# A nanobody against a BON domain protein, one side chain at a time

The starting design is a nanobody (VHH) of 119 residues, modelled against a BON domain-containing protein from Burkholderiaceae. It lies along one helix of the target and reaches onto neighbouring strands and loops, using both its complementarity-determining regions (CDRs) and its framework.

Target sequence: MRSTSSRSSESARLTDAQIAAEAARRLAWDSAVPPGAVRVKVARGRITLSGELQREAQRAAMLEDVTRLFGVTSVADRTVVRQG

Starting design: QLQLVESGGGLVQPGGSLRLSCEASGSISSRSTMAWYRQAPGKQRELVAWIGSGGIKVYADSVKGRFTISRDNAKNTVYLQMNSLRPEDTAIYYCAAVSRSRRGVKDHWGKGTPVTVSS

In silico complex, binder last:
Amino acid sequence: MRSTSSRSSESARLTDAQIAAEAARRLAWDSAVPPGAVRVKVARGRITLSGELQREAQRAAMLEDVTRLFGVTSVADRTVVRQG
Amino acid sequence: QLQLVESGGGLVQPGGSLRLSCEASGSISSRSTMAWYRQAPGKQRELVAWIGSGGIKVYADSVKGRFTISRDNAKNTVYLQMNSLRPEDTAIYYCAAVSRSRRGVKDHWGKGTPVTVSS
Repeated sequence: MRSTSSRSSESARLTDAQIAAEAARRLAWDSAVPPGAVRVKVARGRITLSGELQREAQRAAMLEDVTRLFGVTSVADRTVVRQG
Repeated sequence: QLQLVESGGGLVQPGGSLRLSCEASGSISSRSTMAWYRQAPGKQRELVAWIGSGGIKVYADSVKGRFTISRDNAKNTVYLQMNSLRPEDTAIYYCAAVSRSRRGVKDHWGKGTPVTVSS
């Protein structure tokens, strides 16, 4: 049984705005990512992350959240980690 | 215990290439996120390249187009191919594995492999 047979391979594309909203939601739900620390921009399925983090573990959590999103083709990480 | 062992570092001329390897032992799964970091003297450790469980790769702007991360899950090994090396790439390169649990993210680090790029 085709659970999603009503969709073609191209009918499930998300807009950049939808991807950005999903990324923001995933980051906000992740207690390992400091609230408000990461800004998200999306263009043609490409996520760019910016902002400041305190530990590499936070960056790792952030990247895990966004690299698994549906519709994302690439991720550019421009965050900095400042221990302080 | 998880252990990460880097190899492949050394002295190389500008414009040259090196291939770093990071072999994981212990309980790393083929779905673990792996990354390369580097730390130059007097600088903070920075992310160089990242390869996620779904295969998405992330690179620092300074190495994009010159470095390639890849993995061989059968060998539990991740690689960093470094081409067109520059003196500013001189650093100790660290392999890292990211373990995710419901309580957070744990990073595991190797001891590092030094890379020197000089004319």

Numbering is sequential along each chain and follows no antibody scheme. Binder Trp50, in CDR2, rests against target Ala60, Leu63 and Glu64 on the helix. From the binder's framework, Tyr37 and Trp109 meet target Glu56, Leu47 lies against target Arg59, and Asp61 forms a salt bridge with target Arg78.

The structures and the effect of every edit are inferred from computation, not measured. Each step edits the template, meaning the best design so far, and an edit is carried forward only if it improves the prediction.

## 1. Serine in place of Val105

Binder Val105, in CDR3, rests against target Ala61. Serine in its place is expected to lower affinity for the target. The variant cannot be placed reliably, so its contacts are unknown. A small polar side chain probably covers the alanine's methyl group less well than valine does.

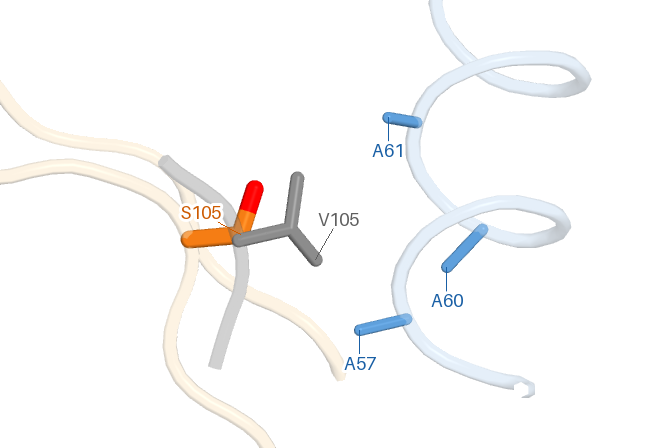
Serine (orange) in place of binder Val105 (gray), with target Ala57, Ala60 and Ala61 (blue). Only one of the repeated predictions is pictured each time, with dashes for its possible hydrogen bonds; the text follows the consensus of the predictions, so the two can differ.

## 2. Proline in place of Ser53

Binder Ser53, in CDR2, hydrogen-bonds to target Arg68. If proline replaces it, the binder is predicted to hold the target less strongly. No dependable arrangement of the complex emerges. Proline lacks both the hydroxyl and the backbone NH, and its ring may force the loop out of shape.

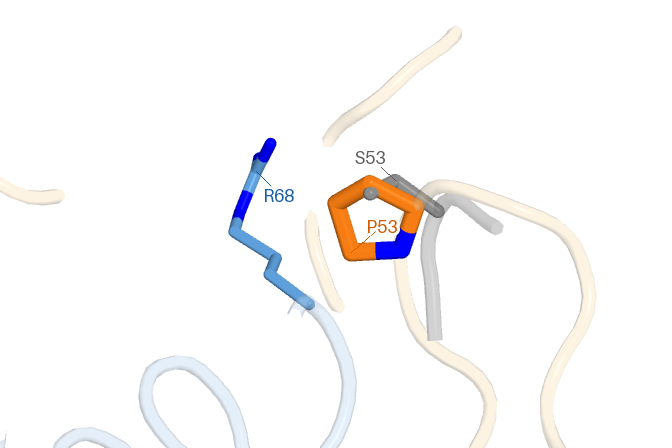
Proline in place of binder Ser53, with target Arg68.

## 3. Tyrosine in place of Arg100

Binder Arg100, in CDR3, forms salt bridges with target Asp30 and Asp65. The tyrosine variant is assessed here, and its computed binding is weaker than the template's. Its position on the target is uncertain, but a neutral ring presumably cannot stand in for a positive charge beside these carboxylates.

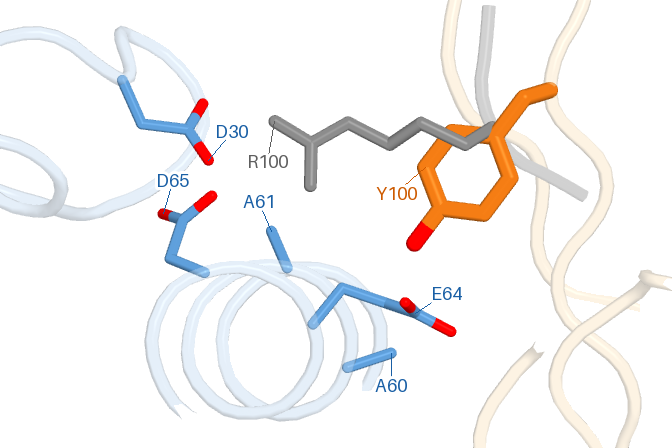
Tyrosine in place of binder Arg100, with target Asp30, Glu64 and Asp65 among the residues shown.

## 4. Lysine in place of Thr33

Binder Thr33, in CDR1, hydrogen-bonds to target Glu64. It is changed to lysine, and the predicted outcome for binding is a decline. The modelling settles on no trustworthy complex. Although lysine complements the glutamate's charge, its long chain may be unable to position that charge usefully at such close quarters.

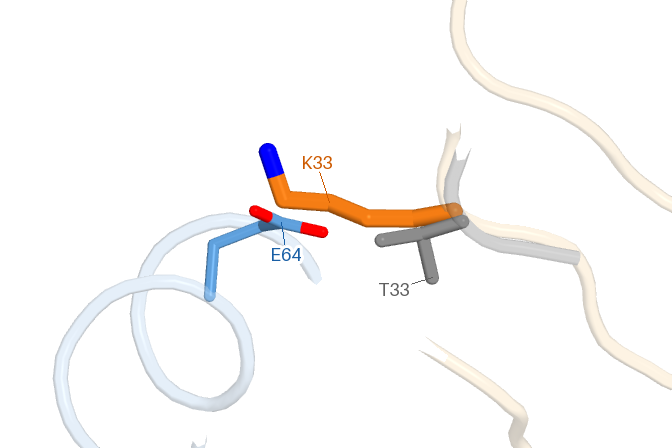
Lysine in place of binder Thr33, overlaid on the template's pose, with target Glu64.

## 5. Aspartate in place of Val105

Aspartate replaces binder Val105, the neighbour of target Ala61. The variant shows poorer predicted binding, and its contacts cannot be read with confidence. A carboxylate is costly to strip of water, and an alanine surface probably offers nothing in return.

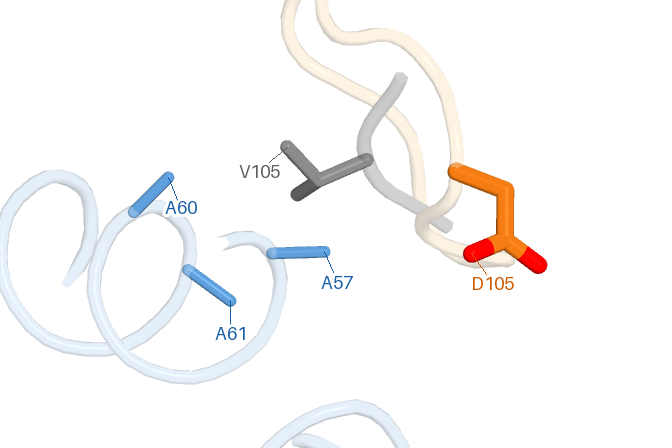
Aspartate in place of binder Val105, overlaid on the template's pose, with target Ala57, Ala60 and Ala61.

## 6. Phenylalanine in place of Thr33

Phenylalanine replaces binder Thr33, the hydrogen-bond partner of target Glu64. The edit is expected to leave affinity about intact, so the template keeps threonine.

The ring lies against target Glu64, which also gains a salt bridge with binder Arg100. Elsewhere, binder Lys64 comes near the like charge of target Arg46. These gains and costs may roughly cancel.

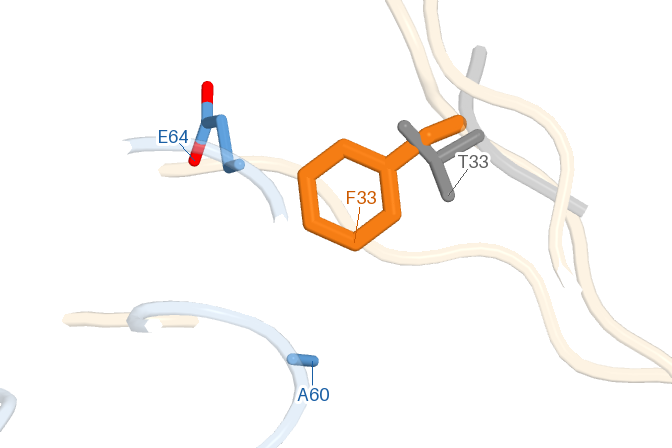
Phenylalanine in place of binder Thr33, with target Ala60 and Glu64.

## 7. Phenylalanine in place of Val105

Binder Val105 still touches target Ala61. If it becomes phenylalanine, the nanobody is predicted to bind less strongly. No credible docking results. Since the side chain remains hydrophobic, the likely difficulty is fitting a ring so close to the target helix.

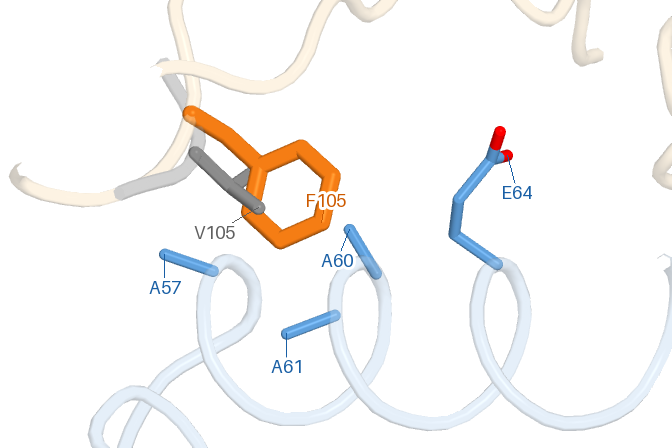
Phenylalanine in place of binder Val105, with target Ala57, Ala60, Ala61 and Glu64.

## 8. Tryptophan in place of Val105

The next variant carries tryptophan where binder Val105 meets target Ala61. Its modelled binding is weaker than the template's, and the geometry is again unresolved. The indole is larger still than a phenyl ring, so crowding is a plausible cause here too.

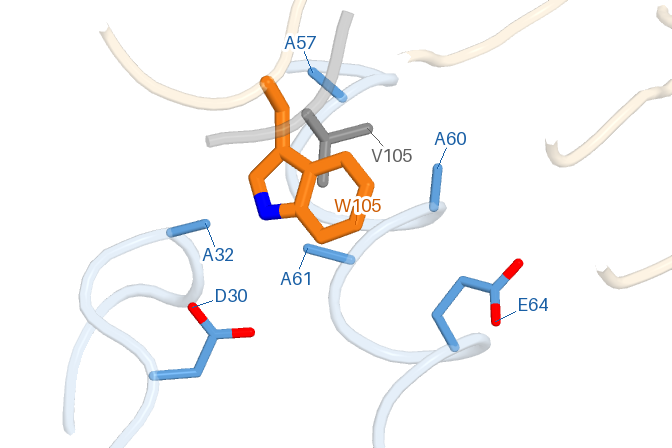
Tryptophan in place of binder Val105, with target Asp30, Ala32, Ala57, Ala60, Ala61 and Glu64.

## 9. Methionine in place of Val58

Binder Val58, in CDR2, sits against Val75 on a target strand. Methionine is substituted, and the computed result is a decline in binding. The complex is too uncertain to show new contacts. Compact, branched valine may fit this spot better than a longer, flexible chain.

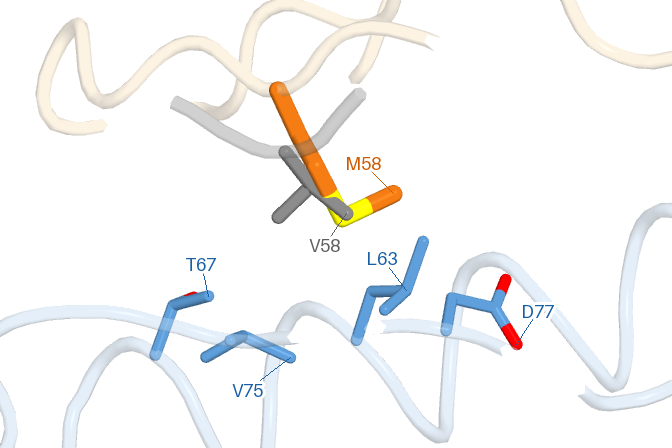
Methionine in place of binder Val58, with target Leu63, Thr67, Val75 and Asp77.

## 10. Leucine in place of Val98

Binder Val98, in CDR3, contacts target Ala60. The leucine variant shows essentially unchanged predicted binding and is not kept. Leucine meets the same alanine, so its extra carbon appears to add little. Binder Arg31 also comes close to target Arg68, another positive charge, with no evident net penalty.

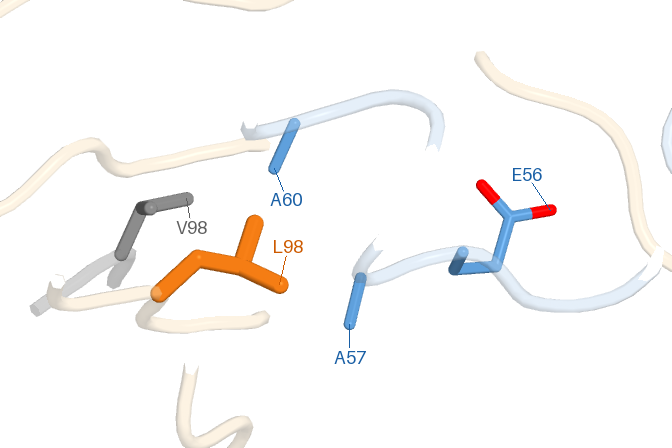
Leucine in place of binder Val98, with target Glu56, Ala57 and Ala60.

## 11. Threonine in place of Lys57

Binder Lys57, in CDR2, only grazes target Val75. Threonine in its place is expected to leave affinity much as it is, and lysine stays. The new residue makes the same marginal contact, which suggests that this side chain contributes little to recognition.

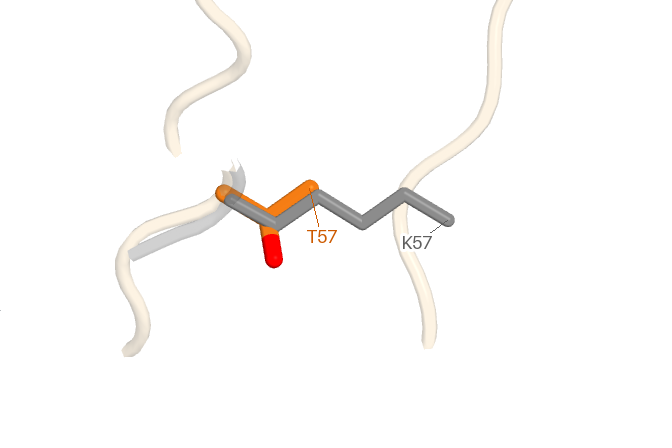
Threonine in place of binder Lys57, with no target residue near enough to draw.

## 12. Phenylalanine in place of Ile56

Binder Ile56, in CDR2, leans on target Thr67. With phenylalanine there, the nanobody is predicted to bind far more strongly, and this variant becomes the template.

The ring keeps the contact with target Thr67 and extends to target Val72, Ser74 and Val75. Its broad, flat face spans helix, loop and strand, and this wider packing probably explains the gain. The rest of the interface adjusts as well: binder Val98 now reaches target Ala57, binder Lys64 approaches the like-charged target Arg46, and binder Thr33 loses its hydrogen bond to target Glu64.

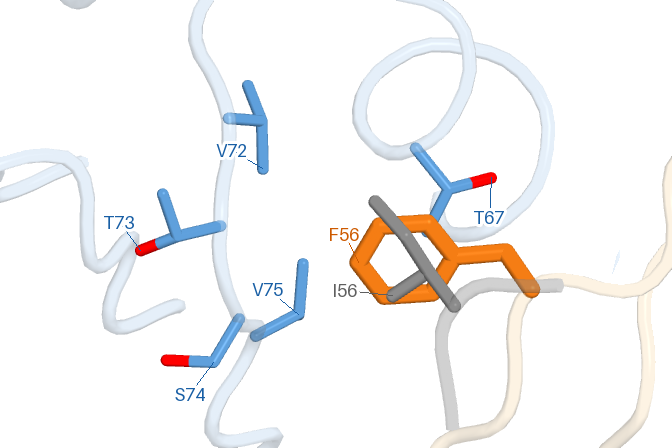
Phenylalanine in place of binder Ile56, with target Thr67, Val72, Thr73, Ser74 and Val75.

## 13. Isoleucine in place of Ser53

In the new template, binder Ser53 hydrogen-bonds to target Glu64. The isoleucine variant's computed binding is about on par with the template's, so serine remains.

Isoleucine merely brushes that glutamate, while binder Arg100 gains a salt bridge to it, perhaps in compensation. This tolerance suggests that proline's cost in step 2 comes more from its backbone constraints than from the missing hydroxyl, though the templates differ.

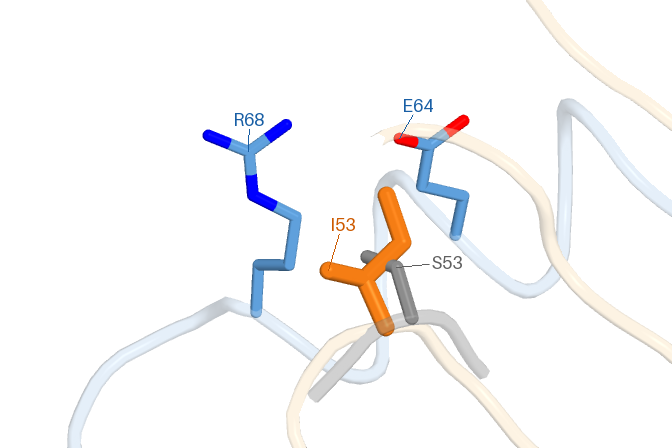
Isoleucine in place of binder Ser53, with target Glu64 and Arg68.

## 14. Leucine in place of Phe56

Binder Phe56 covers target Thr67, Val72, Ser74 and Val75. It is changed to leucine, and the predicted outcome is a steep decline in binding. The variant finds no well-defined seat on the target. With both leucine and isoleucine far behind phenylalanine, the patch seems to need the ring's reach and shape as well as its hydrophobicity.

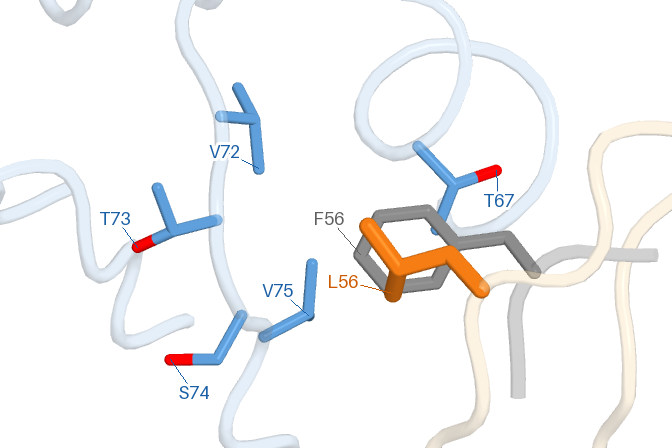
Leucine in place of binder Phe56, with target Thr67, Val72, Thr73, Ser74 and Val75.

## 15. Glutamine in place of Val105

Binder Val105 now nestles against target Ala32 and Ala57. The glutamine variant shows much poorer predicted binding. Glutamine skims target Ala32, Arg55, Ala57, Gln58 and Ala61 without settling against any of them. A snug nonpolar contact has apparently been traded for loose ones.

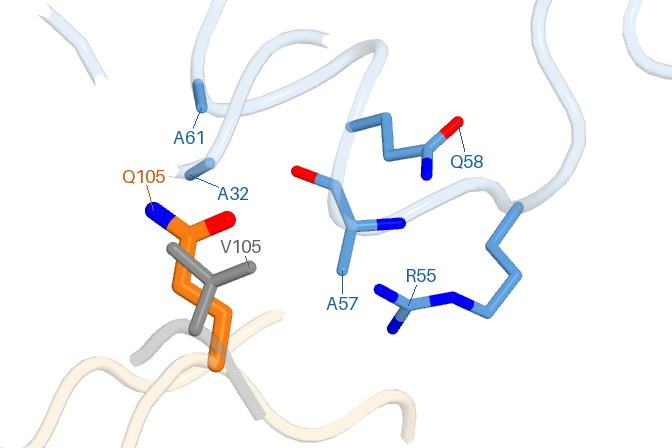
Glutamine in place of binder Val105, with target Ala32, Arg55, Ala57, Gln58 and Ala61.

## 16. Serine in place of Thr33

Binder Thr33 now lies against target Glu64 without a hydrogen bond. Serine in its place is expected to raise affinity, and the edit joins Phe56 in the template.

Serine keeps the contact, and binder Ser53 gains a backbone hydrogen bond to the same glutamate. Removing threonine's methyl group may let that target side chain settle better against CDR2, which would make the benefit indirect.

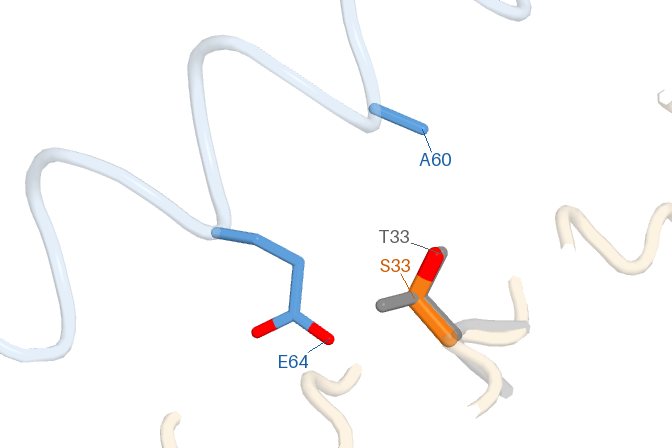
Serine in place of binder Thr33, with target Ala60 and Glu64.

## 17. Methionine in place of Arg100

In this template, binder Arg100 forms a salt bridge with target Asp30. If methionine replaces it, the binder is predicted to hold the target far less strongly. Methionine makes no consistent contact with the target. It offers length without charge, so, like tyrosine in step 3, it points to the ion pair as arginine's likely contribution.

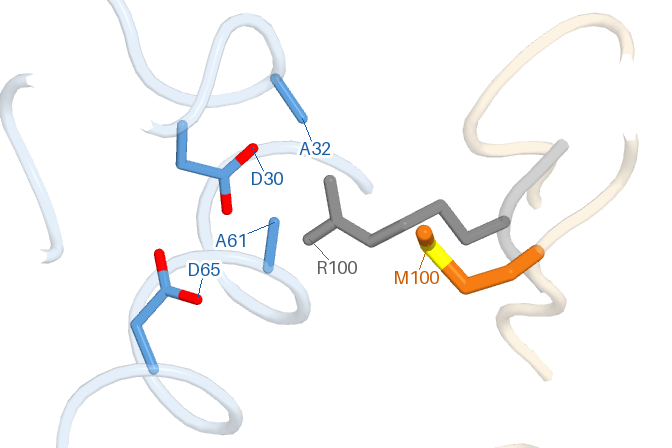
Methionine in place of binder Arg100, with target Asp30, Ala32, Ala61 and Asp65.

## 18. Aspartate in place of Ser33

Binder Ser33 adjoins target Glu64. The aspartate variant is assessed, and its modelled binding is far weaker than the template's. No reliable structure shows why, but repulsion between neighbouring carboxylates is a reasonable inference.

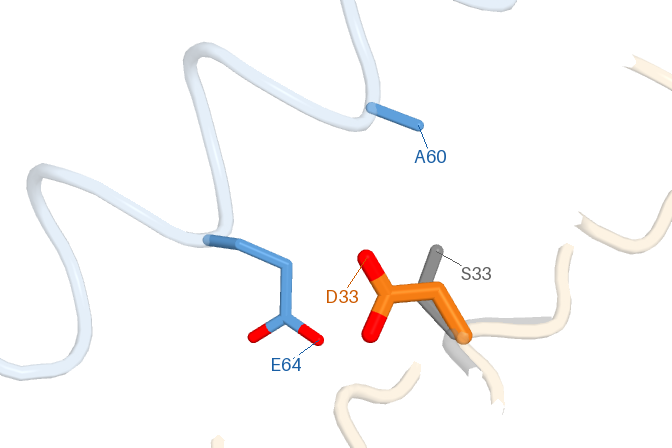
Aspartate in place of binder Ser33, overlaid on the template's pose, with target Ala60 and Glu64.

## What this target wants from a binder

The best design is the template from step 16, with phenylalanine in place of Ile56 and serine in place of Thr33. Its predicted binding is far better than the starting design's, and its interface is modelled with confidence.

Final design: QLQLVESGGGLVQPGGSLRLSCEASGSISSRSSMAWYRQAPGKQRELVAWIGSGGFKVYADSVKGRFTISRDNAKNTVYLQMNSLRPEDTAIYYCAAVSRSRRGVKDHWGKGTPVTVSS

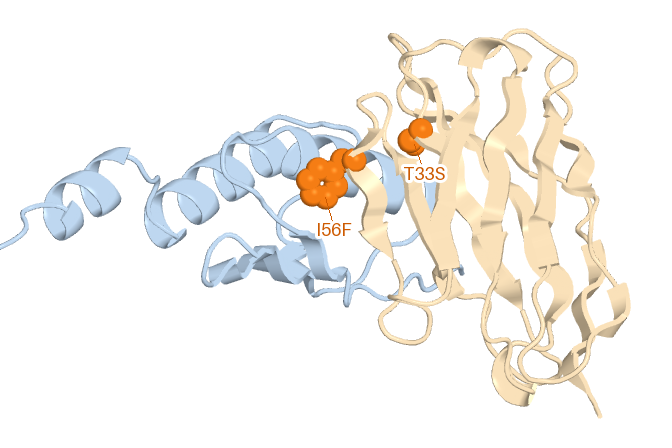
The whole final complex, with the target pale blue, the binder pale orange and the changed side chains, binder Ser33 and Phe56, as orange spheres.

The predictions favor nonpolar side chains matched in shape to each patch. Binder position 56 does best with a phenylalanine ring across target Thr67, Val72, Ser74 and Val75. Binder position 105 faces alanines and favors compact valine over every polar, acidic or aromatic replacement tried. Valine also fares better than methionine at binder position 58.

Near the target's acidic residues, the predictions favor arginine at binder position 100, paired with target Asp30, and a neutral residue at binder position 33, with serine the best tried beside target Glu64. Binder Ser53 hydrogen-bonds to target Glu64 and Arg68, yet isoleucine is tolerated there in the Thr33 background. Threonine at binder position 57 and leucine at 98 likewise change little.

Binder Tyr37, Leu47, Trp50, Asp61 and Trp109 contact the target in both the starting and final designs, although no edit tests their importance. The computed outcomes argue against a charge of either sign at binder position 33, proline at 53, a smaller aliphatic side chain at 56, loss of the positive charge at 100, and added bulk or polarity at 105.